User: What does a binder have to cope with on this deazaflavin-dependent nitroreductase from Chloroflexota?

Model: The site mixes greasy side chains with many acidic ones, so a binder must cover hydrophobic surface without leaving buried carboxylates unpaired. The structures and binding effects here are computed, not measured, and may be mistaken.

User: These are the sequences, each numbered sequentially, without an antibody scheme.

Target: MSRIPESVQFHLETDMVIDITTTGRRTGLPRRIEIWAHYMRGKIFIASRPGKRSWHSNMISNKNFMIHFKGTLPTNLPAIARPVFDKSEREEIFGIIRQETSFEERKNMVVNEWVEMGCLVEATLK

Starting nanobody: QVQLVESGGGLVQAGGSLRLSCAASGSLLNIGYMGWYRQAPGKERELVAAIASRSGFPYYADSVKGRFTISRDNAKNTVYLQMNSLKPEDTAVYYCAARSYTTLYLYWGQGTQVTVSS

Predicted starting complex, target first:
């Protein structure tokens, strides 16, 4: 199935405020948080500033998670996480995020610091 | 603050057309979408159509798909709803709405009456 439903396509913006529900690495319990995401180059990226994050550790442990599009037409969809570790790919993606985002924190990112220590996951909708 | 002013409502015969306009003013930087809801007497307010502010991607409720078209004029900060092939069940007060993508707060216009008679 290659076609994205219209209700989902409506939510796909360069900058998105979504929730995700991951499986706790230690507990096995669902953990729902609010997070910023980006739709760029036909792909969904979830990122955080440098530092360790439970959501990232959870996704490494269990790649299945839920994306919650909020607001108008709330939509919950299963997704698969692909943590991005390759330095060259991270440089490309964080560079694009900095260039295209309207989120102030991310417009001001020091790309090299985020490449070294930031969390980055590509999400694929099931 | 965002202010939304609707216009273009009125009385029309079934099969006819109307074009609604919604002019937006105020702090528009963080608006993620604009759209139209409607509320018929005794019913809950329902989403009719919306347009994503930056991508321009439209959404339509199934009941209006193929008959209504939403569009936006960015220079005028105005969103339009072209309503064709109108039916009596489209009779409602139509409300413009705008949603912040940073807070998810939903701003409302005052509403404009659309009445479709046979």
């Amino acid at each position: 199935m290659s076609r994205i439903p219209e209700s989902v396509q409506f939510h796909l913006e360069t900058d998105m405020v979504i929730d995700i529900t991951t499986t706790g690495r230690r507990t096995g319990l669902p953990r729902r948080i609010e997070i910023w995401a980006h739709y760029m180059r036909g792909k969904i990226f979830i990122a955080s500033r440098p530092g360790k994050r439970s959501w990232h550790s959870n996704m490494i442990s269990n790649k299945n998670f839920m994306i919650h599009f909020k607001g108008t037409l709330p939509t919950n969809l299963p997704a698969i996480a692909r943590p991005v570790f390759d330095k060259s790919e991270r440089e490309e993606i964080f560079g694009i995020i900095r260039q295209e985002t309207s989120f102030e924190e991310r417009k001001n990112m020091v790309v090299n610091e985020w490449v070294e220590m930031g969390c980055l996951v590509e999400a694929t909708l099931k | 603050q965002v202010q939304l002013v609707e216009s273009g409502g009125g009385l029309v015969q079934a099969g006819g057309s109307l074009r609604l306009s919604c002019a937006a003013s105020g702090s528009l930087l963080n608006i993620g979408y604009m759209g139209w809801y409607r509320q018929a007497p005794g019913k809950e307010r329902e989403l009719v159509a919306a347009i994503a502010s930056r991508s321009g991607f439209p959404y339509y409720a199934d009941s209006v798909k193929g008959r209504f078209t939403i569009s936006r004029d960015n220079a005028k900060n105005t969103v339009y709803l072209q309503m064709n092939s109108l039916k009596p069940e489209d009779t409602a007060v139509y409300y413009c709405a705008a949603r912040s993508y940073t807070t998810l707060y939903l701003y409302w216009g005052q509403g404009t009456q659309v009445t479709v008679s046979s």

How do they meet?

Model: Binder Tyr33, Ala50, Ala52, Phe57 and Tyr59 surround the target's helical Phe10, while binder Tyr33, Tyr37 and Arg99 hydrogen-bond to its loop residue Thr72. Each mutant is made from, and compared with, the best design so far, called the parent.

User: Do F57Y, Y101R and L104H damage the interface?

Model: No, predicted binding improves greatly, and this becomes the parent. In CDR3, Arg101 trades tyrosine's contact with target Phe103 for a salt bridge to Glu105 and backbone hydrogen bonds to Met16 and Val17. His104 keeps leucine's contact with target Lys70 and bonds to Val17's backbone. In CDR2, Tyr57 adds target Glu13 to Gln9 and Phe10. Polar groups plausibly suit this acidic surface, though no edit is isolated.

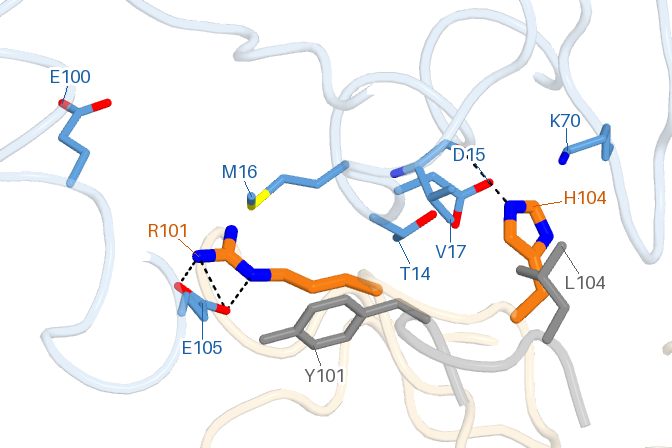
Y101R and L104H near target Met16, Val17, Lys70 and Glu105, with old side chains gray, new ones orange and target residues blue. Dashes in these pictures mark polar contacts in a single prediction; the text goes by what most predictions agree on, which may be fewer bonds.

User: Is binding gained or reduced with Y57L, Y59L and R101G?

Model: Neither; it is predicted to be about unchanged, so the parent stays. Leu57 keeps tyrosine's partners, while CDR2's Leu59 holds target Glu6 and Phe10 but loses Ser7 and Leu73. Gly101 gives up the salt bridge yet keeps both backbone bonds. Those bonds, and new contacts from binder Thr102 and His104, may explain the tolerance.

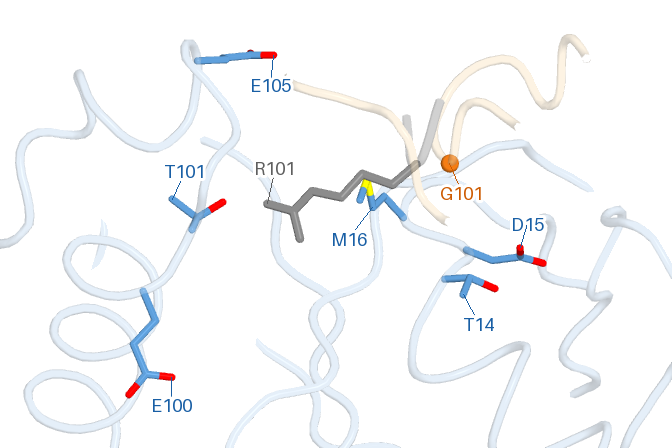
R101G near target Asp15, Met16 and Glu105.

User: Rate Y33I with Y59T as positive, negative or null for affinity.

Model: Strongly negative in the prediction, with no reliable pose. In the parent, CDR1's Tyr33 lies against target Phe10 and Thr14 and hydrogen-bonds to Thr72, while Tyr59 spans Glu6, Ser7, Phe10 and Leu73. Shorter, branched side chains probably cannot cover that surface.

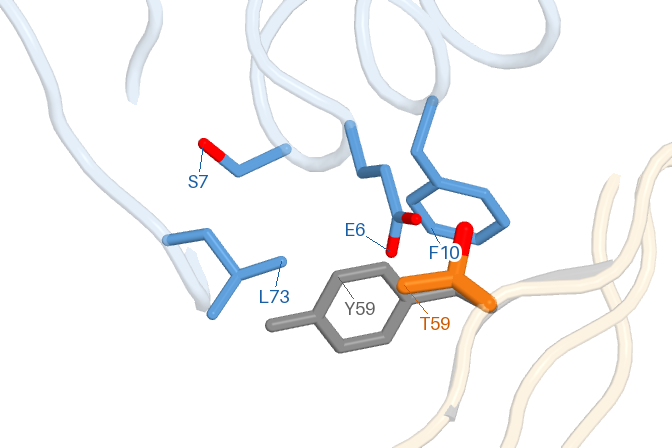
Y59T, overlaid on the parent's pose, near target Glu6, Ser7, Phe10 and Leu73.

User: Would S55D and Y57V harm the interface?

Model: Yes, predicted binding suffers badly. The nanobody docks differently, and neither CDR2 position keeps a steady contact. Ser55 hydrogen-bonds to target Glu13 in the parent, so aspartate may be repelled there. Valine may also be too short to reach the helix as tyrosine and leucine do.

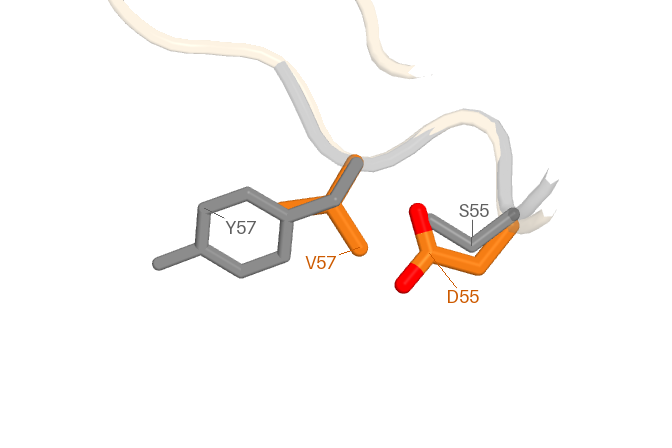
Y57V and S55D, with the parent overlaid on the mutant's pose and no target residue near enough to draw.

User: Does binding rise or fall with A50L and Y59P?

Model: It is predicted to fall sharply, and no dependable pose emerges. CDR2's Ala50 sits against target Phe10, where leucine may not fit. Proline removes Tyr59's broad contact and could distort the binder's strand.

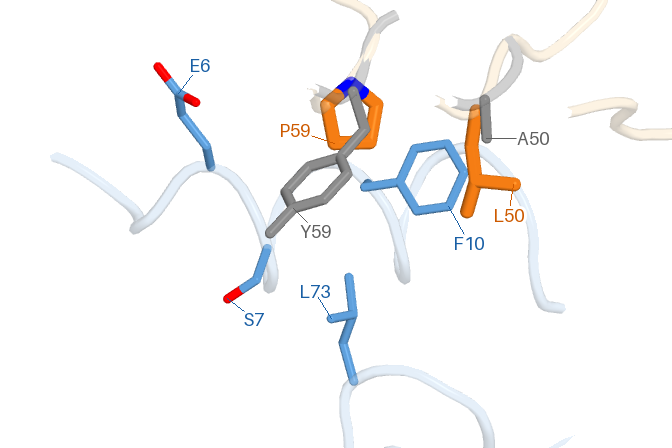
Y59P and A50L, overlaid on the parent's pose, near target Ser7, Phe10 and Leu73.

User: How do N30L, Y59Q and T102R rate for affinity?

Model: Very negative, the prediction says, with the docking left uncertain. In the parent, CDR1's Asn30 touches target Glu105, Tyr59 covers Phe10, and CDR3's Thr102 nestles against Met16 and Trp36. Glutamine offers less hydrophobic surface and arginine may crowd its neighbors, but their effects cannot be separated.

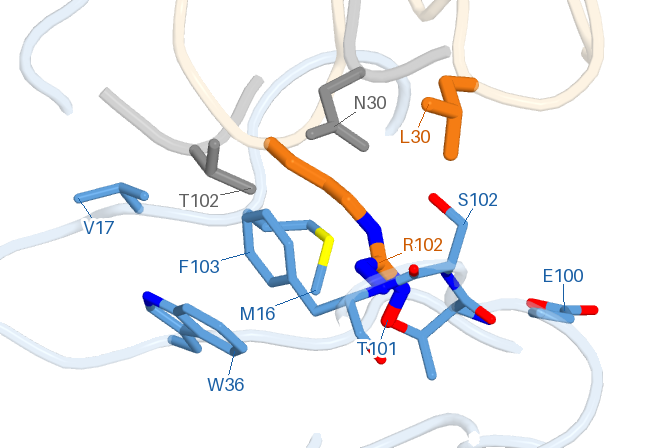
T102R and N30L near target Met16, Trp36 and Ser102.

User: Is the interface hurt by L29V, G32L and A50V?

Model: Yes, modelled binding is far weaker, without a trustworthy pose. In the parent's CDR1, Leu29 meets target Ser102 and Gly32 grazes Thr14. Enlarging Gly32, or Ala50 beside target Phe10, may add bulk where there is little room.

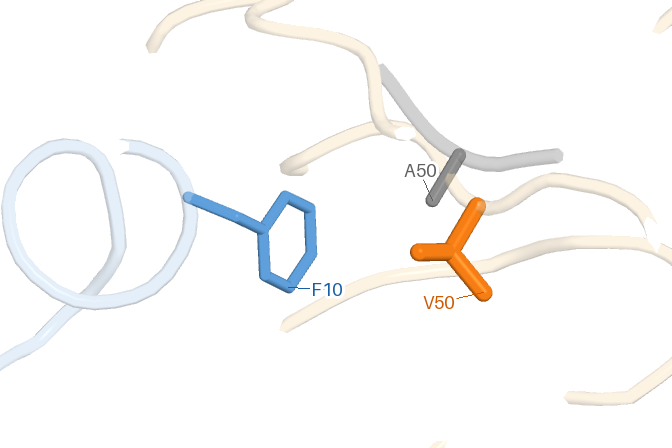
A50V beside target Phe10.

User: Is binding gained or lost with Y33T and A50W?

Model: Much is lost in the prediction, which finds no convincing pose. Threonine probably cannot reach both target Phe10 and Thr72 as Tyr33 does, and tryptophan may overfill Ala50's space against Phe10.

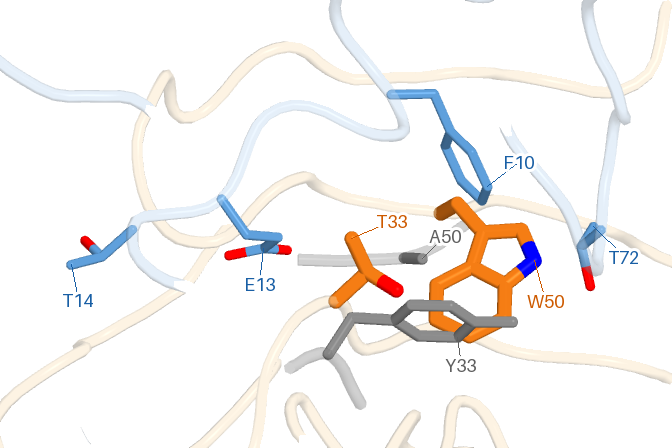
Y33T and A50W near target Phe10, Thr14 and Thr72.

User: Positive, negative or null for L29S, Y57F and R99Y?

Model: Roughly null, as predicted, so the parent stays. Phe57 keeps tyrosine's partners, suggesting the hydroxyl is dispensable. Ser29 lets go of target Ser102, while CDR3's Tyr99 rests on Met16 and Gly71, replacing arginine's glancing contacts. Binder Arg54 gains a salt bridge to target Asp15, perhaps offsetting small losses elsewhere.

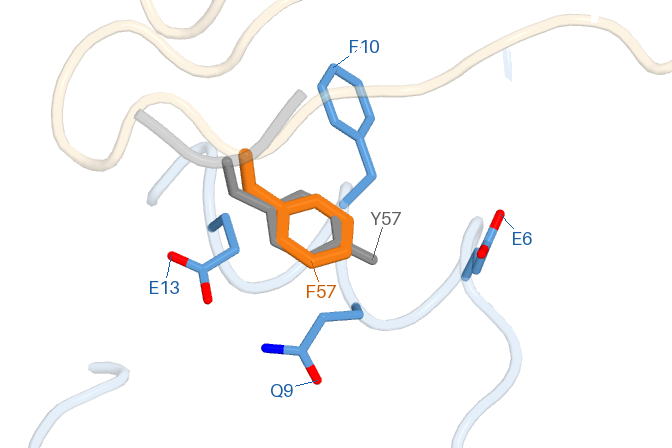
Y57F near target Gln9, Phe10 and Glu13.

User: Do L29I and N30G damage the interface?

Model: No, they likely benefit binding, and this becomes the parent. The contacts don't readily explain it: both CDR1 positions now only brush their target partners, Ser102 and Glu105. Binder His104 gains a hydrogen bond to target Asp15, but those from Tyr37 to Thr72 and Arg101 to Val17 disappear. Glycine may let the loop settle differently.

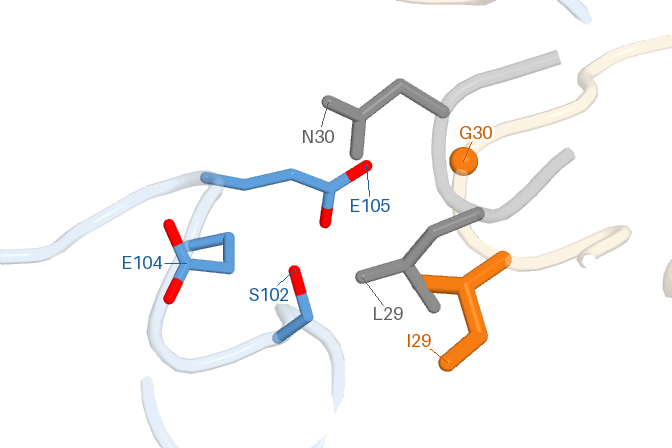
N30G and L29I near target Ser102, Glu104 and Glu105.

User: Is binding gained or reduced with Y57Q, R101L and T102Q?

Model: Greatly reduced, by prediction, with no settled pose. Leucine cannot reproduce Arg101's bonds to target Glu105 and the Glu100 backbone. Since glycine is tolerated there in another combination, the glutamines may matter too, placing polar amides against target Phe10, Met16 and Trp36.

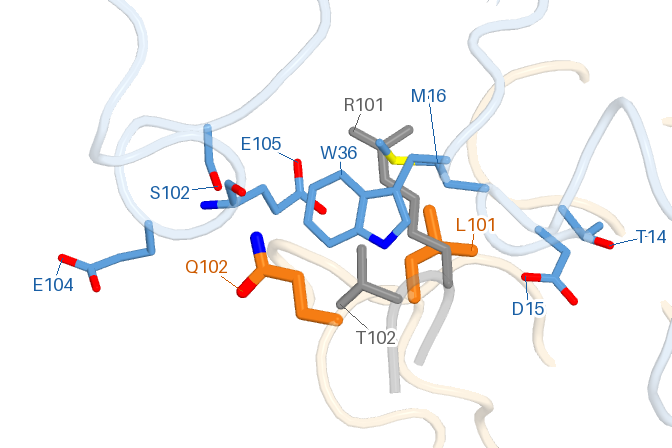
R101L and T102Q, overlaid on the parent's pose, near target Met16, Trp36 and Glu105.

User: Rate S53I with R99F for affinity.

Model: Strongly negative, most likely; the model cannot place the binder reliably. Phenylalanine cannot make the parent's hydrogen bond from Arg99 to target Thr72. CDR2's Ser53 has no steady target contact, so any effect of isoleucine may come through loop shape.

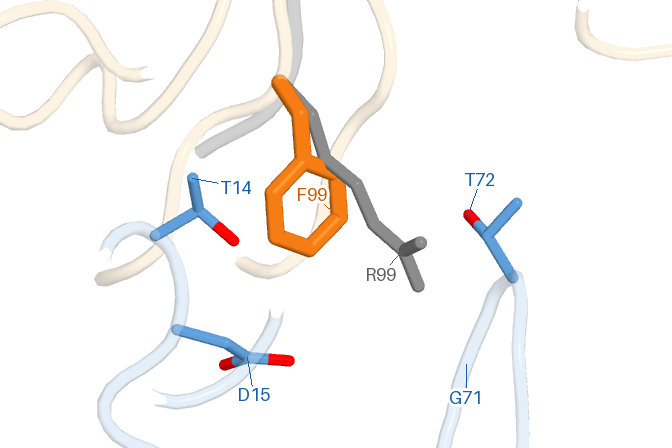
R99F, overlaid on the parent's pose, near target Asp15, Gly71 and Thr72.

User: Would Y57W and R101Q impair the interface?

Model: Yes, predicted binding suffers heavily. Trp57 keeps target Gln9 and Phe10 but loses Glu13. Gln101 bonds to target Ser102, abandoning Met16, Glu100 and Glu105, while binder Thr102 leaves Trp36 and His104 loses its bond to Asp15. Unlike the glycine mutant, this one loses the backbone pairing, which may explain the difference.

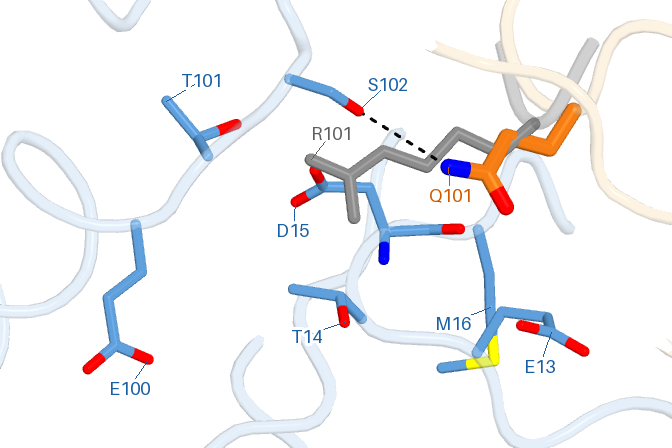
R101Q near target Met16, Glu100 and Ser102.

User: Does binding go up or down with Y57H, R101I and H104N?

Model: Far down in the prediction, and the pose is unresolved. Histidine offers target Phe10 less hydrophobic surface than Tyr57, branched isoleucine may disturb Arg101's backbone pairing with Met16, and asparagine may not match His104's hold on Asp15 and Val17. Any could contribute.

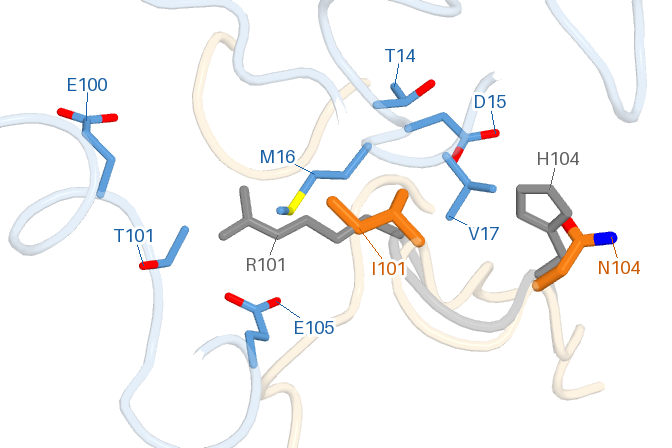
R101I and H104N, overlaid on the parent's pose, near target Asp15, Met16, Val17 and Glu105.

User: How do R99F and S100H rate?

Model: Positive, most likely, and both are kept. Phe99 leaves arginine's target partners, Gly71 and Thr72, to lie against Asp15. Binder Arg54 gains a salt bridge to target Glu100, and Arg101 now touches Asp15. His100, like serine, makes no steady contact, so it may act through CDR3's shape. R99F also accompanies S53I on the same parent, which points to isoleucine as the trouble there, unless His100 is compensating here.

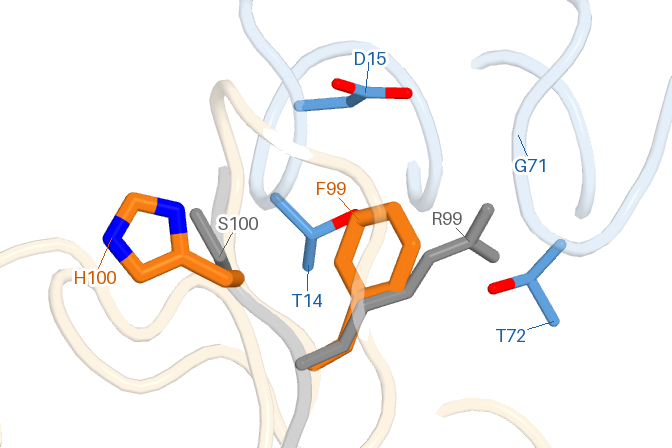
R99F and S100H near target Thr14, Asp15, Gly71 and Thr72.

User: Which design comes out best?

Model: That one, carrying L29I, N30G, F57Y, R99F, S100H, Y101R and L104H. It is predicted to bind far better than the start, with a confidently modelled interface.

Sequence: QVQLVESGGGLVQAGGSLRLSCAASGSLIGIGYMGWYRQAPGKERELVAAIASRSGYPYYADSVKGRFTISRDNAKNTVYLQMNSLKPEDTAVYYCAAFHRTTHYLYWGQGTQVTVSS

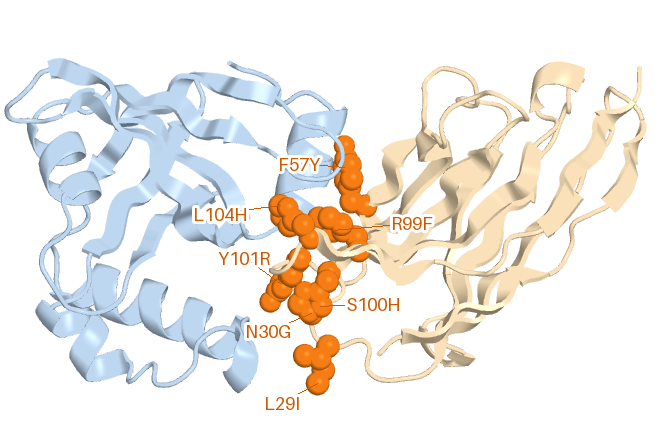
The whole final complex, target pale blue and binder pale orange, with side chains that differ from the start as orange spheres.

User: What does this target want from a binder?

Model: The predictions favor a snug hydrophobic wall around its Phe10: binder Tyr33, which also bonds to target Thr72, a small Ala50, and tyrosines at 57 and 59. Phenylalanine at 57, or leucine at both, is tolerated in combination.

Along the target's Asp15 to Val17, they favor backbone pairing from binder position 101, a compact Thr102 against Met16 and Trp36, His104 bonding to Asp15, and room for an aromatic at 99. Binder Ser55, Arg54, Lys65 and Arg101 supply hydrogen-bond donors or positive charge to target Glu13, Glu100, Glu6 and Glu105, respectively.

Because the edits come in groups, the cautions are inferences: avoid bulk at binder positions 32, 50 and 53, an acid at 55, shrinking Tyr33, short branched or polar replacements at 57 and 59, and changes that pull CDR3 away from target Met16.